Student: The target is a DUF306 domain-containing protein.

Target sequence: MKPSLALFASAALILGGCASQETTLETEQAYQVDWVGAQPTMDYSHISLTFDGQGRAFGNGGCNHWFASYTLQDDLLQFGAIGSTRRLCAAEIMEQERRFLALLQSVQHWDISPSDELRLWPAEGKPLRLVPEHD

Starting minibinder: GRLFYLPNPKYDKKTNEGEPQVFETDDEDISEEVLREAAMAVMDAAEKNGGYLTQEQAKEVYEKAKKEAEAAQ

The two are predicted to dock like this:
């Protein structure tokens, strides 16, 4: 039975790294969105995202509150249909919000960058890039 | 008031058939937490009902969830 323990030890070493990666999607943590694909968010806007740990996500898109269900399995992440309020703000804020919500709806997986940013990736193109809010 | 976009699985963007469902409320003095809980309850109910609620159904779900969320504060 000791040879079988060696196989478990090897798997444990691999799982140690993988478990840290895959169990670290923070819930009940507000994130700010710093990049929507290729474009940084405007300095005077605030886009946020929180996962509630019960399959619901929510935040602000710069103007409106938004809400969606999500499913999460390993690095696979998908949002359901997005609901939002319908306030009117300045045109450039509304355009950024629209791009954010569209990209959010197309997310298929997540990872953590070498600089500890949360990245939410569509099938093609550049991701949402997020950092934890600490205030 | 505030308007919510509700998913409508009968709406087809390719053919533009059906209409996106919109729920309206006049609540301006509720907290973000209560609004979130009530709006998500409506979205949940719509999903369980095949992606569609009447305005009356949406209002009933919203008001019930709002009262429950306010009581929990």

All structures and binding effects here are computed predictions, not experimental findings.

The binder's Leu3 and Tyr5 form backbone hydrogen bonds with target Arg86 and Ser84, Met40 lies against target Arg56, Phe67 and Ala68, and Met43 meets target Gly83. Is a mutant with L3R, Y5L, M40R and M43R an upgrade?

Tutor: No, it's a large predicted downgrade, with no reliable bound pose. Added arginines may repel the target's own, though no single replacement can be blamed. The starting design remains the parent, which changes only when a mutant improves on it.

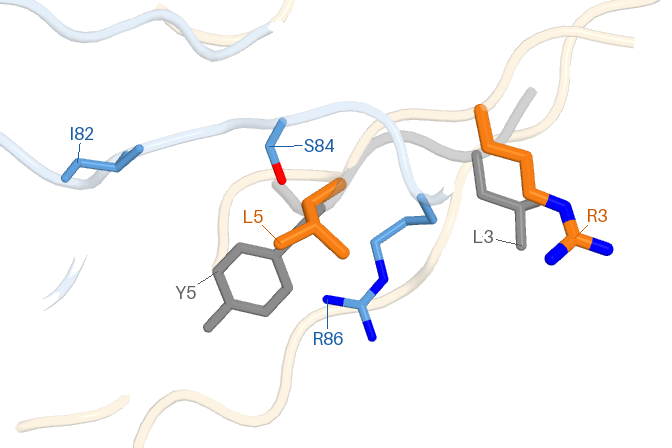
Y5L and L3R overlaid on the parent's pose, with old side chains gray, new ones orange, and target Ile82, Ser84 and Arg86 blue. In every panel, a dashed line is a polar contact in that particular model; the text goes by what most predictions agree on, which may be fewer bonds.

Student: Binder Glu32 hydrogen-bonds to target His65, while Leu35 grazes target His65 and Thr85. What happens with E32H and L35I?

Tutor: Binding probably deteriorates, and the binder's placement becomes uncertain. Losing the hydrogen bond or reshaping position 35 could be responsible.

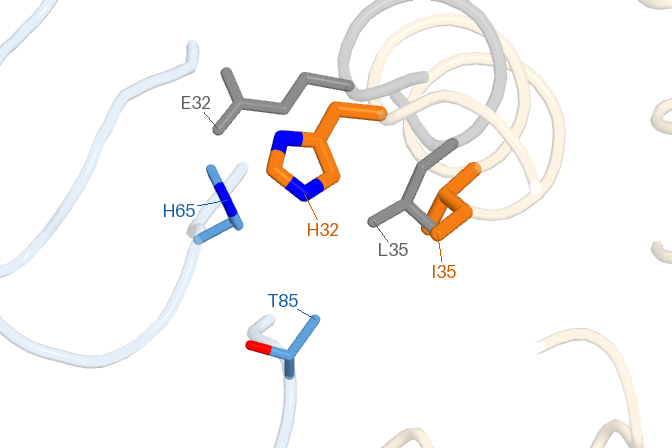
E32H and L35I beside target His65 and Thr85.

Student: In the binder's first strand, Phe4 brushes target Ser84 and Thr85, and Tyr5 pairs with that serine's backbone. Do F4W and Y5W reduce binding?

Tutor: No, predicted binding holds, and the parent stays. Binder Trp4 makes only glancing contacts, while Trp5 keeps the pairing and leans on target Arg86. Backbone bonding may explain the tolerance for larger rings.

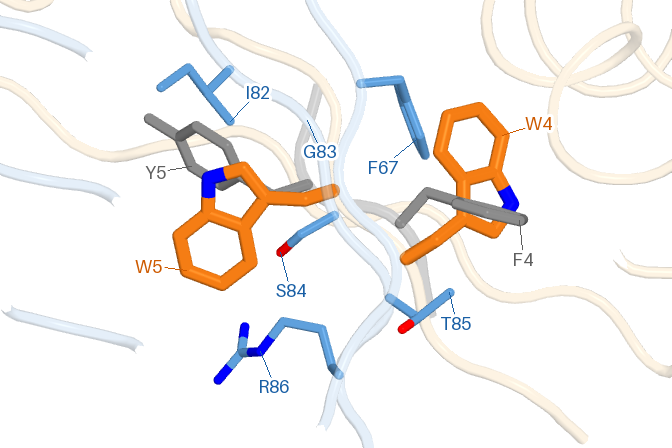
Y5W and F4W with target Phe67 and Ile82 through Arg86.

Student: Binder Glu32 bonds to target His65, and Asp44 forms a salt bridge with target Arg56. Is E32D with D44R an upgrade?

Tutor: No, it's a predicted downgrade, without a dependable pose. The shorter aspartate may not reach the histidine, and arginine puts a like charge near target Arg56.

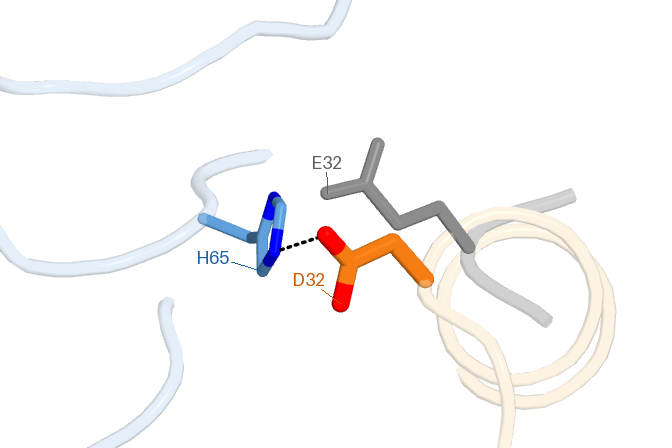
E32D beside target His65.

Student: What happens with L35I alone, where the binder's leucine just skims target His65 and Thr85?

Tutor: Binding probably deteriorates, and no clear pose emerges. Such light contacts hardly explain it, but isoleucine branches close to the backbone and may suit this helix less well.

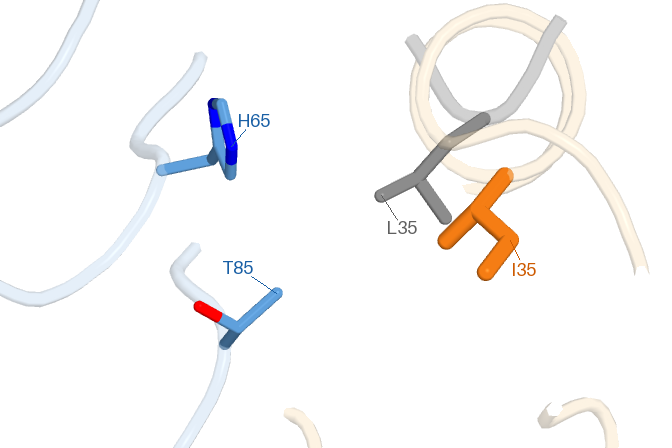
L35I near target His65 and Thr85.

Student: Binder Met40 rests against target Arg56, Phe67 and Ala68. Does M40E reduce binding?

Tutor: Yes, it sharply reduces predicted binding and leaves the pose unresolved. Despite the nearby arginine, burying a carboxylate against a largely nonpolar patch is probably costly.

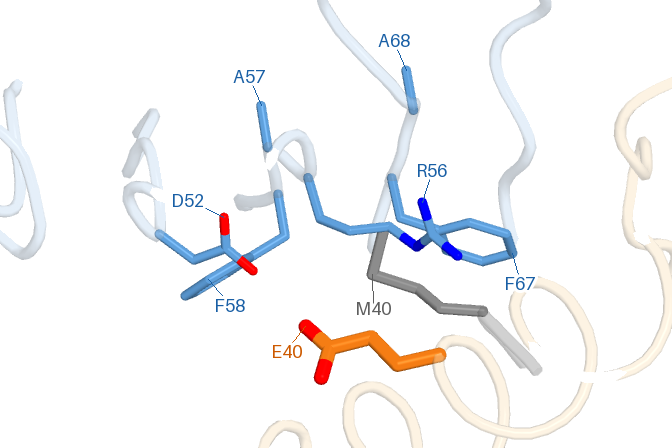
M40E among target Asp52, Arg56, Phe58, Phe67 and Ala68.

Student: Binder Arg2 has no lasting target contact, and Met40 covers that same patch. Is R2E with M40F an upgrade?

Tutor: Yes, it's a large predicted upgrade and becomes the parent. Binder Glu2 meets target Thr85 and Arg87, while Phe40 keeps methionine's partners. Binder Leu35 settles against target His65, though Glu32 loses its hydrogen bond there. The ring may fill the patch better, and glutamate may suit the nearby arginine, but their contributions can't be separated.

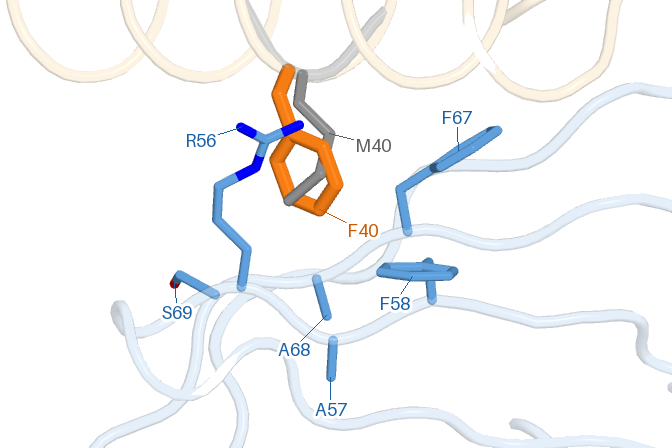
M40F among target Arg56, Phe58, Phe67 and Ala68.

Student: Binder Gln21, in the second strand, and Ser31, in a loop, don't consistently touch the target. What happens with Q21I and S31D?

Tutor: Binding probably improves, and both carry forward. Neither gains a contact, so the reason is unclear. They might stabilize the binder, since isoleucine favors strands and aspartate can cap the start of a helix.

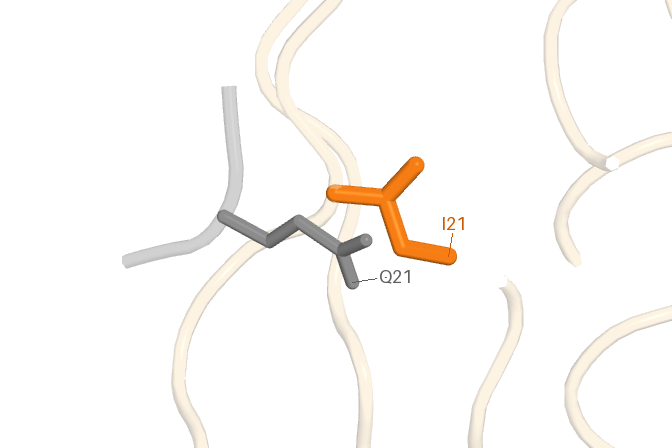
Q21I, with no target residue close enough to show.

Student: Binder Pro7 touches target Ala81 and Ile82. Binder Arg36, Ala39 and Phe40 surround target Phe67, with Arg36 also reaching target Phe58. Do P7K, R36N, A39M and F40M reduce binding?

Tutor: Yes, predicted binding falls steeply, with no convincing pose. Methionine may crowd position 39 while the other replacements give up useful packing, but the effects are entangled.

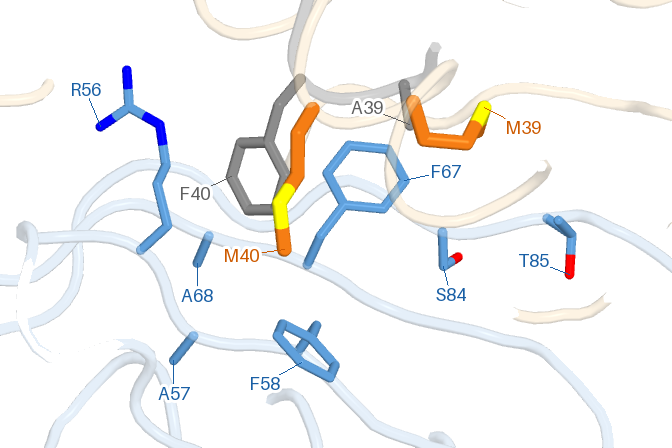
F40M and A39M near target Arg56, Phe58, Phe67 and Thr85.

Student: Is A39L with F40L, at two of those binder contacts with target Phe67, an upgrade?

Tutor: No, it's a large predicted downgrade, and the docking is uncertain. Being nonpolar apparently isn't enough: leucine may be too bulky at 39, a poor substitute for the flat ring at 40, or both.

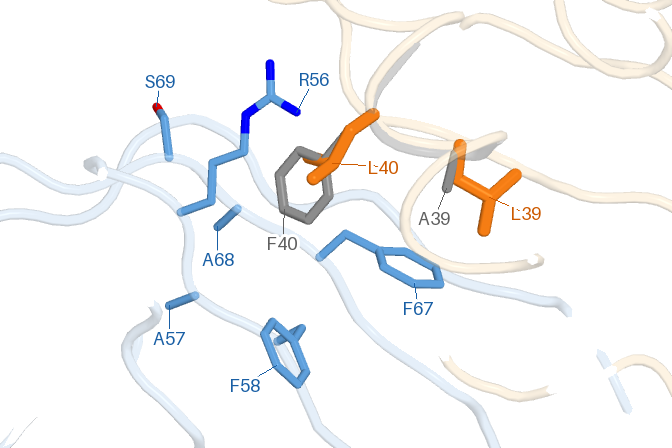
F40L and A39L overlaid on the parent's pose near target Arg56, Phe58, Phe67 and Ala68.

Student: Binder Glu2 touches target Thr85 and Arg87, Leu3 pairs with target Arg86, Phe40 covers the target's Phe67 patch, and Asp44 bridges to target Arg56. What happens with E2H, L3F, F40I and D44M?

Tutor: Binding probably deteriorates severely, with no trustworthy pose. Removing two acids near target arginines could hurt, as could losing the ring at 40.

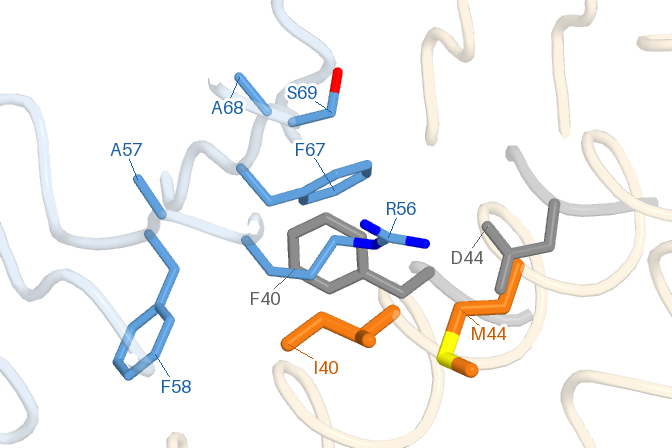
F40I and D44M near target Arg56, Phe58, Phe67 and Ala68.

Student: Binder Leu6 only grazes target Gly83. Does L6F reduce binding?

Tutor: No, it increases predicted binding and joins the parent. Binder Phe6 now lies against target Gly83, and Glu2 gains a salt bridge with target Arg87. Glycine has no side chain, which probably leaves room for a ring over its backbone.

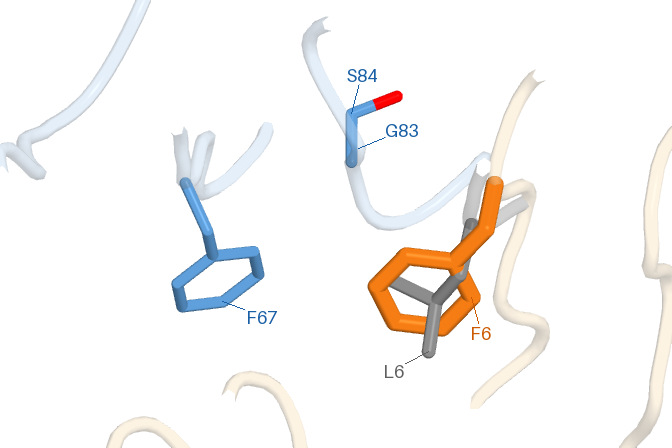
L6F beside target Phe67, Gly83 and Ser84.

Student: Ala46 and Lys67, in the binder's first and second helices, make no regular target contact. Is A46I with K67A an upgrade?

Tutor: No, it's a predicted sideways move and isn't kept. Neither new residue engages the target, which may explain it, though binder Glu2 loses its contact with target Thr85.

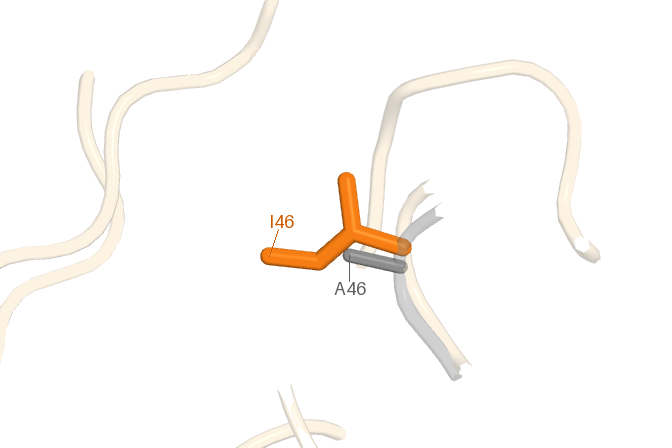
A46I, with no target residue close enough to show.

Student: Binder Pro9 brushes target Ala81 from a loop, while the binder's Gln55 has no stable target partner. What happens with P9K and Q55D?

Tutor: Binding probably stays level, so the parent stands. Neither new side chain holds on to the target, suggesting that proline's light touch matters little.

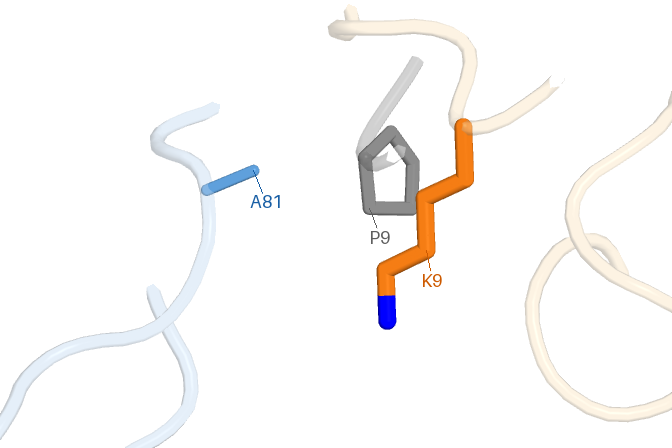
P9K near target Ala81.

Student: Does K67A alone, removing that binder lysine outside the interface, reduce binding?

Tutor: No, predicted binding holds, presumably because alanine also stays clear of the target. The parent is unchanged.

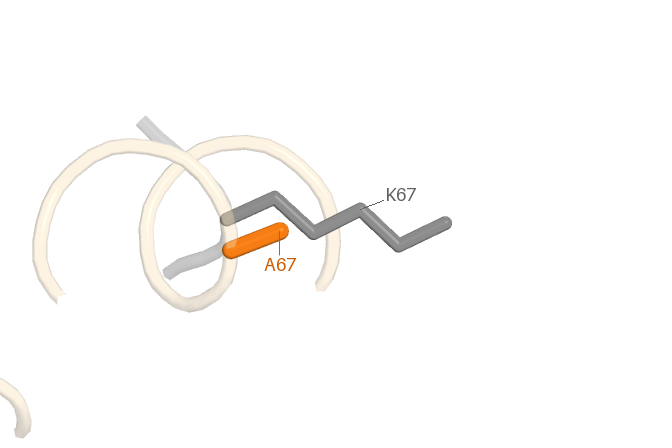
K67A, with no target residue close enough to show.

Student: In the parent, binder Met43 touches target Phe67, Pro9 skims target Ala81, and the binder's Ala46 and Gln55 lack lasting target contacts. Is combining P9K, M43L, A46I and Q55D an upgrade?

Tutor: Yes, it's a predicted upgrade, and all four are kept. Binder Leu43 still meets target Phe67, while the others make no consistent contact. Those three appear in mutants that change little, so a better fit by leucine is plausible, but a joint effect remains possible.

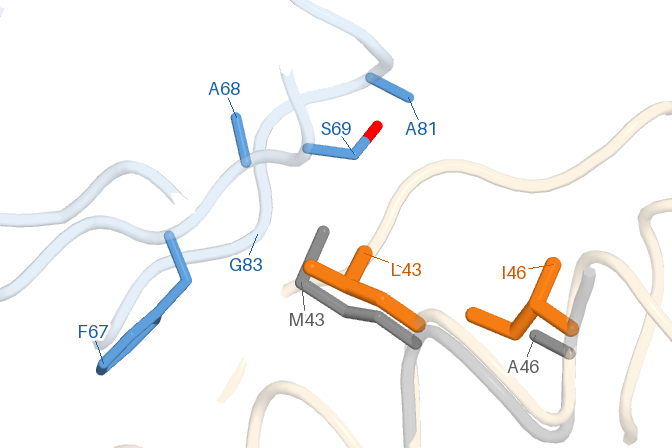
M43L and A46I with target Phe67, Ala68, Ala81 and Gly83.

Student: Which design comes out best overall?

Tutor: That mutant, which is predicted to bind far better than the start. It carries R2E, L6F, P9K, Q21I, S31D, M40F, M43L, A46I and Q55D.

Final sequence: GELFYFPNKKYDKKTNEGEPIVFETDDEDIDEEVLREAAFAVLDAIEKNGGYLTDEQAKEVYEKAKKEAEAAQ

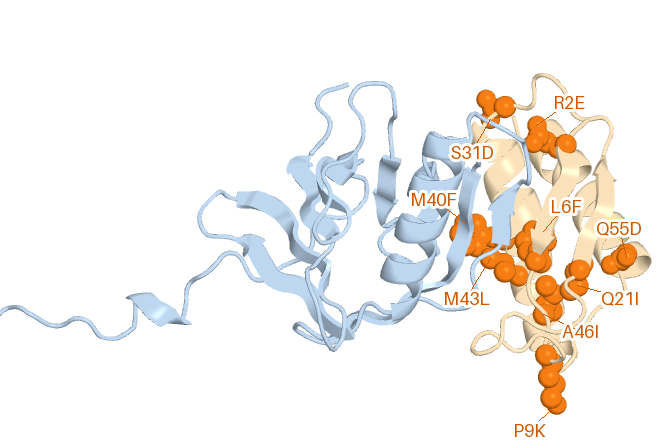
The final complex, with the target pale blue, the binder pale orange and changed side chains as orange spheres.

Student: What does this target want from a binder?

Tutor: The predictions favor a paired strand beside a closely fitting helix. On the strand, binder positions 3 and 5 form backbone hydrogen bonds with target Arg86 and Ser84, and positions 4 and 5 tolerate larger aromatics. The favored binder has an acid at 2 for target Arg87, a ring at 6 over target Gly83, and proline at 7 against target Ala81 and Ile82.

The binder's helix surrounds target Phe67 with leucines at 35 and 43, arginine at 36, a small alanine at 39 and phenylalanine at 40. At the edges, binder Glu32 rests on target His65, and binder Glu37 forms a salt bridge with target Arg56.

The predictions disfavor glutamate at 40 and isoleucine at 35. Less certainly, since these changes come in combinations, they also argue against bulk at 39, losing the ring at 40, and adding positive charge near the target's arginines.